# Substitutions in a nanobody against an archaeal FeoA family protein

The target was a FeoA family protein from Archaea.

Target sequence: MEKTLLELEPGMQGAIARFIGNPGFIRKLRTIGIREGKNLTVVTRHPLGGPVVIEVDGREVTLGRGMAVRVVVDVAA

Starting nanobody, numbered sequentially along its chain: QLQLQESGPGLVKPSETLSLTCTVSGGSVRDILSYNGWIRQPPGKGLEWIGHIFASGTTFYNPSLENRVTISVDTSKNQFSLKLSSVTAADTAVYYCARVTYDDDSDSKYDYRGQGTLVTVSS

Predicted starting complex, target first:
Amino acid sequence: MEKTLLELEPGMQGAIARFIGNPGFIRKLRTIGIREGKNLTVVTRHPLGGPVVIEVDGREVTLGRGMAVRVVVDVAA
Amino acid sequence: QLQLQESGPGLVKPSETLSLTCTVSGGSVRDILSYNGWIRQPPGKGLEWIGHIFASGTTFYNPSLENRVTISVDTSKNQFSLKLSSVTAADTAVYYCARVTYDDDSDSKYDYRGQGTLVTVSS
């Protein structure tokens, strides 16, 4: 089941499936280690605002909500 | 041009369920880069976030209300709705439907809000 990263709650896990947005923005995500096929875990998220913190490859990455909404994650049913 | 319009009864009796609908025009209620929700403003007070729903059906609710609130989507009518159960006089407020849209070509965020509808909880 596909969801945006912005709608995942802390503790949820999934595989990065695809990205929404222009190619330059997508390249920036890939440069910092956010790539299709990688597993992530949501560390913190606030429902009203603020950044999303995830864990990928054993390290934390902080994403603004405009970036997070564009990361499509496959979440096990 | 995207627009939001609230509809529903303006008067609700104590202990009953407040039910409102928001009709979206000029955009899809199922847009993956958007989420839709509800805010309210009690008389003489500030805005209070109620909750929001993503295209997938995932919901987030204000913890102070979460045991009484349900937000849902009707894709066929391009609408989303609010149900707030067990209302009291404290739930009297102007209710607004709202939407946040992220642009898929830039980092721009757009906030949309309906005109608001007064709901009075009274015997």

Every structure described here, and every gain, loss or tie, was computed rather than measured.

## Phe54 to Lys

For the Phe54 to Lys mutant, predicted affinity fell steeply relative to the starting nanobody, the first parent. The binder's Phe54, in CDR2, had rested against Leu6 and Glu7 in a target helix, and with lysine no reliable complex emerged. A positive charge might seem a good partner for Glu7, but a flexible chain probably could not replace the ring's flat surface.

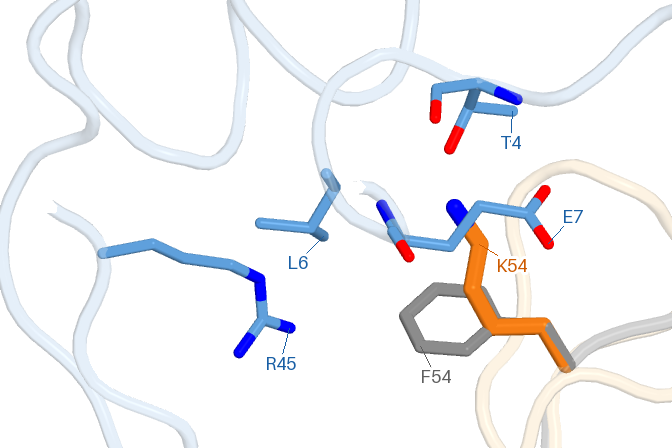
Phe54 to Lys, laid onto the parent's pose near target Leu6 and Glu7, with the old side chain gray, the new one orange and target residues blue. These views use one predicted model apiece and draw its polar contacts as dashes; some don't hold up in repeat predictions, and the text doesn't count them.

## Tyr102 to Asp

Introducing Tyr102 to Asp brought a large decline in predicted binding. This CDR3 tyrosine had lain across the target's helical residues Arg65, Gly66 and Val69, whereas the mutant had no dependable placement. Glycine leaves room for a ring to approach a helix closely, and a short, charged aspartate presumably left that surface uncovered.

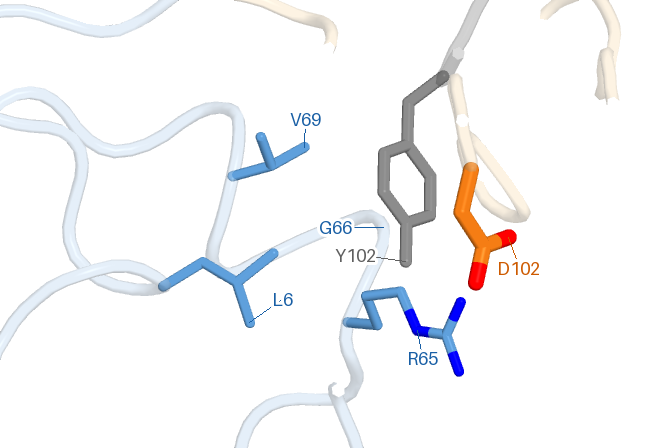
Tyr102 to Asp beside target Arg65, Gly66 and Val69.

## Phe54 to Gly

The Phe54 to Gly mutant was predicted to bind far more weakly than the parent. Glycine removed the whole side chain that had met target Leu6 and Glu7, and the binding arrangement became uncertain. Both lost packing and a looser CDR2 backbone could have contributed.

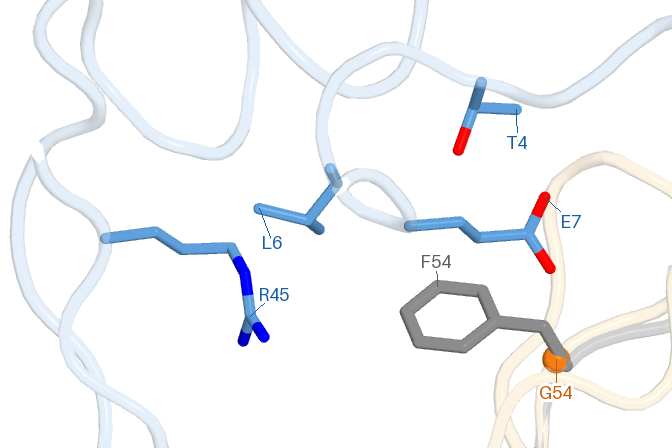
Phe54 to Gly near target Thr4, Leu6, Glu7 and Arg45.

## Phe54 to Met

According to the prediction, Phe54 to Met made the binder much worse at holding the target. The packing against target Leu6 and Glu7 gave way to a poorly defined complex. Methionine is fairly large and nonpolar, so hydrophobicity alone seemed insufficient here.

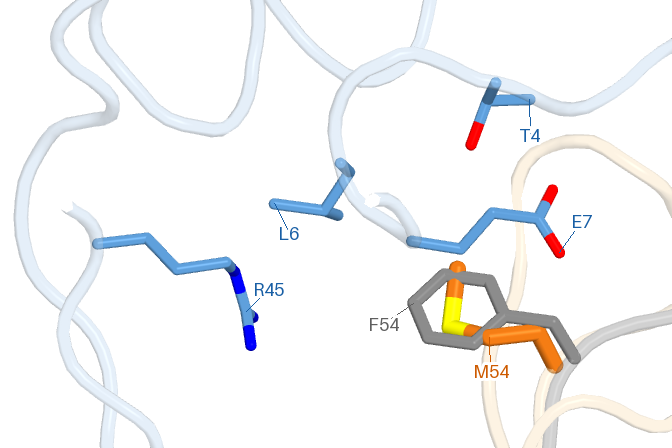
Phe54 to Met facing target Leu6 and Glu7.

## Phe60 to Tyr

With Phe60 to Tyr, computed affinity stayed about level. The CDR2 phenylalanine had contacted target Glu7, Glu9, Arg45 and Pro47. Tyrosine added a hydrogen bond to the Glu7 backbone, but both it and the binder's framework Trp49 lost their packing against Pro47. Gain and loss may have cancelled, and the parent was retained.

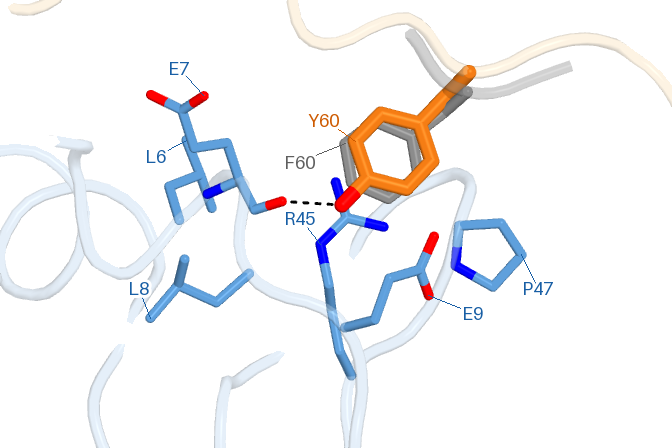
Phe60 to Tyr among target Glu7, Glu9, Arg45 and Pro47.

## Phe54 to Tyr

Substituting Phe54 to Tyr produced no clear shift in predicted binding. The ring still met target Leu6 and Glu7 and gained a hydrogen bond to Arg45, while the binder's Tyr35 lost its bond to target Arg65. The substitution was not kept, but its tolerance suggested that this position needed an aromatic ring.

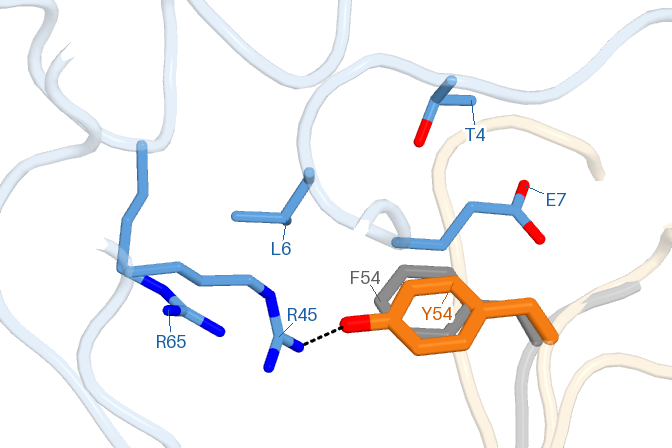
Phe54 to Tyr with target Leu6, Glu7, Arg45 and Arg65.

## Phe60 to Leu

All told, the Phe60 to Leu mutant was expected to bind much as the parent did, and it was set aside. Leucine kept the contact with target Glu9 but gave up those with Glu7, Arg45 and Pro47. The ring at position 60 apparently contributed little in these largely charged surroundings, despite touching so much of them.

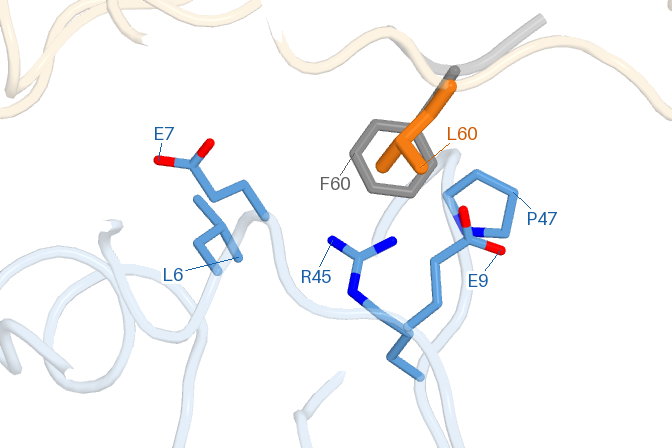
Phe60 to Leu near target Glu7, Glu9, Arg45 and Pro47.

## Ser106 to Gly and Tyr110 to Lys

Together, Ser106 to Gly and Tyr110 to Lys were predicted to make the binder better at holding the target, and this mutant became the parent. Both positions lay in CDR3. Ser106 had formed a backbone hydrogen bond with target Arg70, which glycine only grazed, while neither residue at 110 engaged the target consistently. Meanwhile the binder's Leu33, in CDR1, gained packing against Arg70.

Glycine allows backbone angles that other residues resist, so the loop may have settled differently. The contacts did not clearly explain the gain, however, and neither substitution was tested alone.

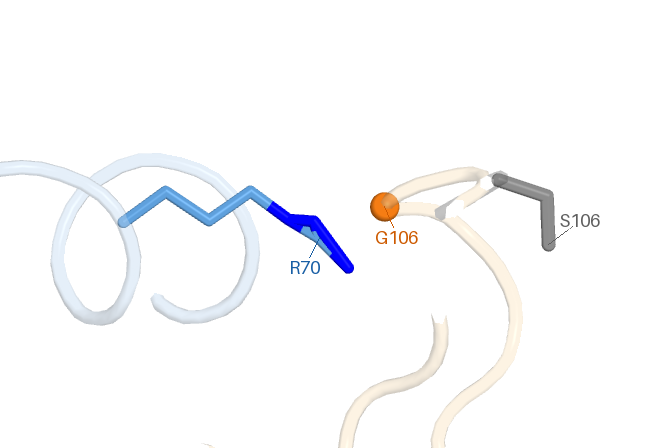
Ser106 to Gly near target Arg70, with the old binder laid onto the new pose.

## His52 to Phe and Phe54 to Ser

For the mutant combining His52 to Phe and Phe54 to Ser, modelled affinity dropped far below the parent's. In CDR2, His52 had only brushed target Arg45 and Pro47, while Phe54 had covered Leu6 and Glu7. The mutant yielded no trustworthy complex. Earlier results made the missing ring at 54 the likelier cause, although harm from Phe52 could not be excluded.

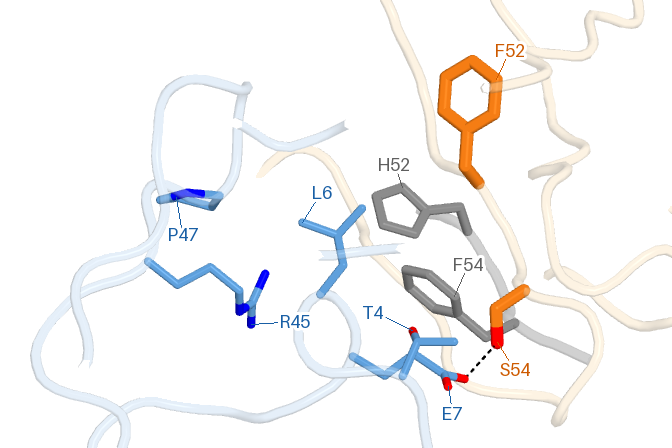
His52 to Phe and Phe54 to Ser with target Leu6, Glu7, Arg45 and Pro47.

## Phe54 to Leu

Introducing Phe54 to Leu led to a sharp decline in computed binding. Without the ring against target Leu6 and Glu7, the nanobody could not be positioned reliably. Leucine had been an acceptable replacement at position 60, but its branched shape probably fitted this surface poorly. The same exchange thus had very different consequences within a single CDR.

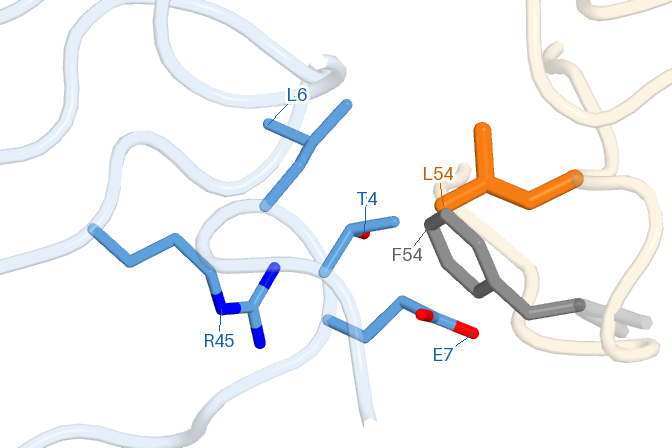
Phe54 to Leu beside target Leu6 and Glu7.

## Tyr102 to Gln

The Tyr102 to Gln mutant bound far more weakly in the prediction. In this parent the tyrosine spanned target Leu6, Arg65, Gly66 and Val69, and with glutamine the bound arrangement was unresolved. Because glutamine is neutral, the earlier loss with aspartate was unlikely to reflect charge alone. Both residues lacked the broad aromatic face.

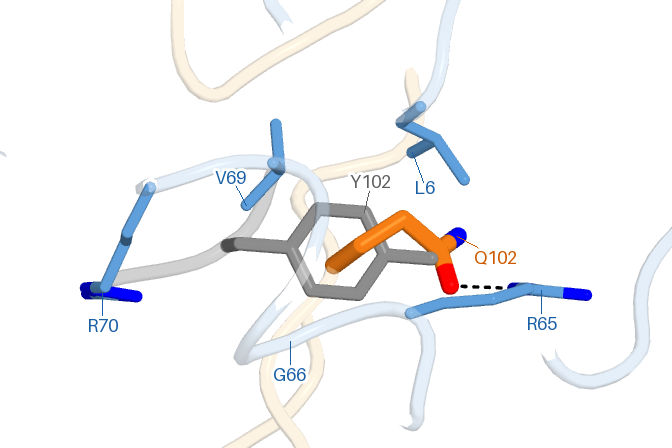
Tyr102 to Gln with target Leu6, Arg65, Gly66, Val69 and Arg70.

## Asp104 to Ser

By the prediction, Asp104 to Ser left the binder about as good at holding the target as before. This CDR3 aspartate had made only glancing contact with target Arg70, whereas serine formed a backbone hydrogen bond to it. The binder's Gly106 backbone also bonded to Arg70, and its Asp105 bonded to the backbone of target Asn22. Such bonds may merely have replaced bonds to water, and the substitution was not carried forward.

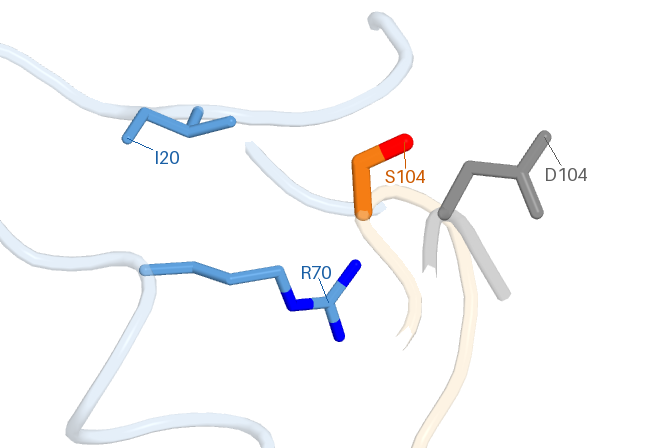
Asp104 to Ser near target Ile20 and Arg70.

## Phe60 to Glu

For the Phe60 to Glu mutant, predicted affinity rose above the parent's. Phenylalanine had sat among target Glu7, Glu9, Arg45 and Pro47. Glutamate kept the Pro47 contact and formed a salt bridge with Arg45, in a target loop. Since the uncharged tyrosine and leucine had made little difference, charge pairing was a plausible source of the gain. This mutant became the parent, carrying Glu60 along with Gly106 and Lys110.

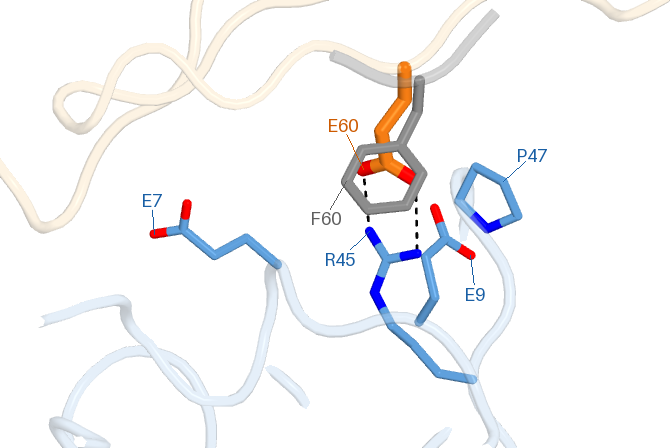
Phe60 to Glu among target Glu7, Glu9, Arg45 and Pro47.

## Phe54 to Tyr and Glu60 to Gln

Combining Phe54 to Tyr with Glu60 to Gln gave a decline in modelled binding. Tyr54 preserved the packing against target Leu6 and Glu7 and added a hydrogen bond to Arg45. Gln60 traded the salt bridge and the Pro47 contact for hydrogen bonds to target Glu9, Arg45 and the Glu7 backbone.

Tyr54 alone had been neutral in an earlier parent, which pointed toward the lost charge at 60. Both new side chains engaged Arg45, though, so their effects may not have been independent.

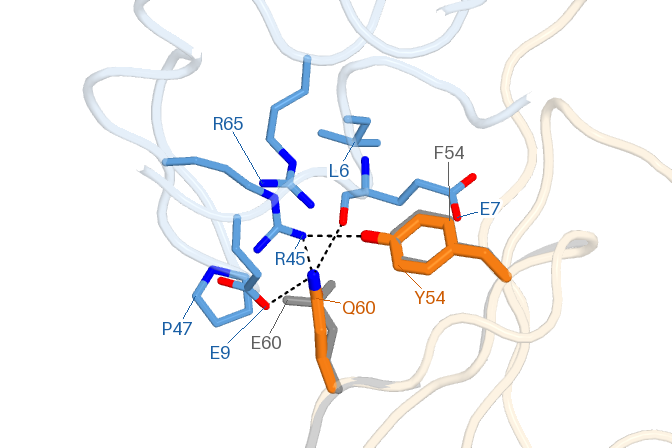
Phe54 to Tyr and Glu60 to Gln with target Leu6, Glu7, Glu9, Arg45 and Pro47.

## Tyr102 to Phe

Overall, the Tyr102 to Phe mutant was computed to bind about as well as the parent. Phenylalanine covered the same target residues, Leu6, Arg65, Gly66 and Val69. The hydrogen bond to Arg65 disappeared, and a backbone bond to target Arg70 appeared. The ring therefore seemed to matter much more than its hydroxyl, and the parent kept tyrosine.

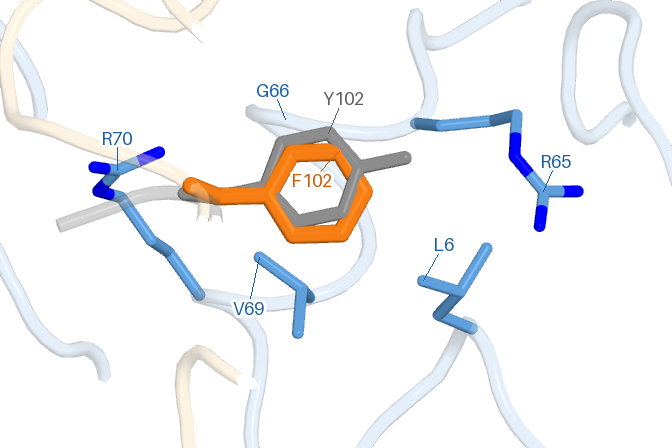
Tyr102 to Phe beside target Leu6, Arg65, Gly66, Val69 and Arg70.

## Phe54 to Thr

Phe54 to Thr was predicted to leave the binder far less able to hold the target. No well-defined interface replaced the one in which the ring met target Leu6 and Glu7. Threonine is small, polar and branched close to the backbone, and it probably could not span that surface.

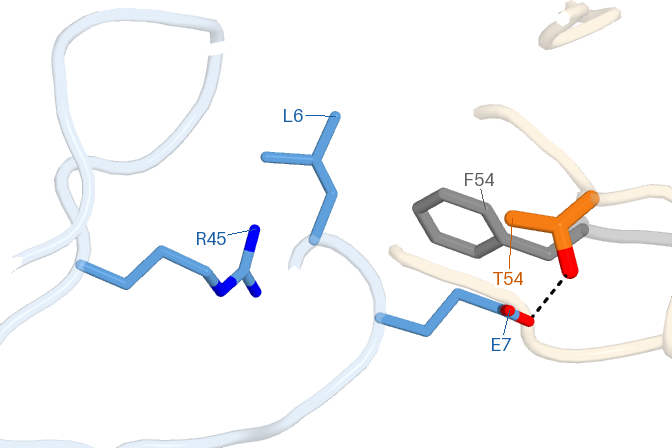
Phe54 to Thr near target Leu6, Glu7 and Arg45.

## Tyr102 to Ala

With Tyr102 to Ala, expected affinity fell sharply against the parent. Tyrosine had supplied packing across target Leu6, Arg65, Gly66 and Val69, plus a hydrogen bond to Arg65, and the alanine mutant had no convincing bound position. Alanine introduces neither charge nor bulk, so the loss of the ring was the simplest explanation.

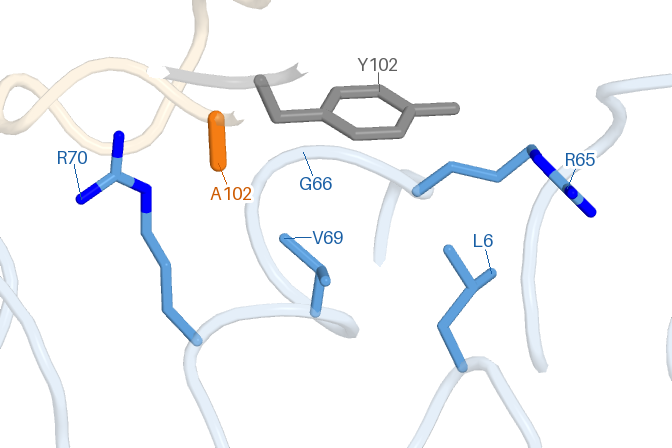
Tyr102 to Ala facing target Leu6, Arg65, Gly66 and Val69.

## Lys109 to Gly

Introducing Lys109 to Gly brought an improvement in predicted binding, and the mutant became the parent. Neither residue at this CDR3 position made lasting contact with the target. The new interaction appeared elsewhere in the loop, where the binder's Asp105 formed a salt bridge with Lys28 in a target helix. Glycine may have let the loop bend toward Lys28, or removing a nearby positive charge may have freed Asp105. Either way, the effect appeared indirect.

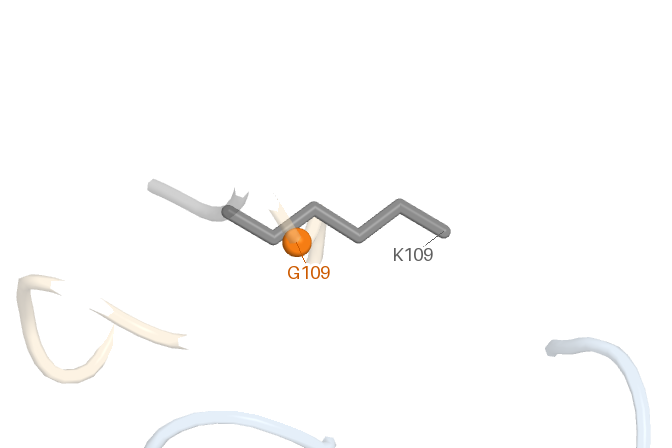
Lys109 to Gly, with no target residue close enough to be drawn.

## Ile32 to Val

The Ile32 to Val mutant was predicted to bind little differently from the parent. This CDR1 isoleucine had nestled against target Thr4 and Ile20, while valine, one carbon smaller, only skimmed those residues and Val69. Close packing here apparently mattered little, and Ile32 was retained.

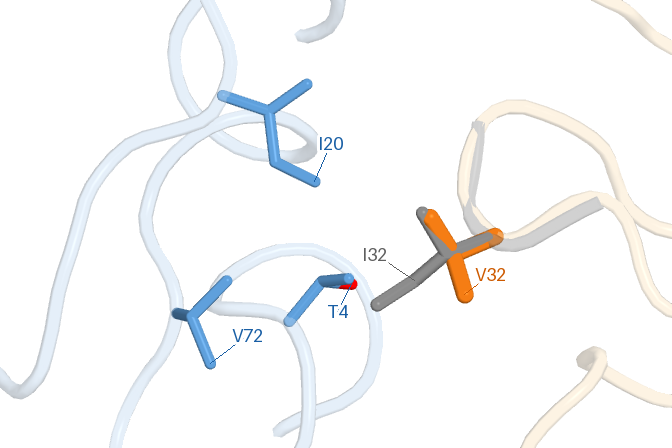
Ile32 to Val near target Thr4, Ile20 and Val72.

## The final design and what the target favored

The best design carried Phe60 to Glu, Ser106 to Gly, Lys109 to Gly and Tyr110 to Lys. It was predicted to bind far better than the starting nanobody, with a well-defined modelled interface.

Final sequence: QLQLQESGPGLVKPSETLSLTCTVSGGSVRDILSYNGWIRQPPGKGLEWIGHIFASGTTEYNPSLENRVTISVDTSKNQFSLKLSSVTAADTAVYYCARVTYDDDGDSGKDYRGQGTLVTVSS

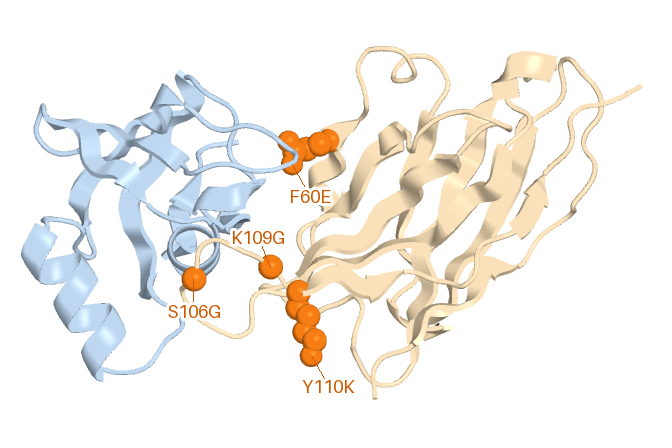
The whole final complex, with the target pale blue, the binder pale orange and the side chains that differ from the start as orange spheres.

The predictions favored aromatic rings at binder positions 54 and 102, the first against target Leu6 and Glu7 and the second across Leu6, Arg65, Gly66 and Val69. Phenylalanine or tyrosine served at either site. At position 60 they favored glutamate, paired with target Arg45, even though the like charge of target Glu9 lay close by.

In CDR3, they favored glycine at 109 and the combination of Gly106 with Lys110, perhaps through effects on loop shape. In the final model this loop made backbone hydrogen bonds to target Arg70 and Gly66, and it placed Asp105 against target Phe25 and Lys28. Around these sites, the binder's nonpolar Ile32 and Leu33 met target Ile20, its Trp49 met target Pro47 and Leu48, and its Ser56 and Thr58 hydrogen-bonded to target Glu7. Of these supporting positions only 32 was varied, and it tolerated valine.

Above all, the predictions argued against removing either ring, since every nonaromatic replacement tried at 54 or 102 fared far worse, including the hydrophobic ones. They also suggested caution about neutralizing Glu60, and about relying on extra hydrogen bonds alone to raise predicted affinity.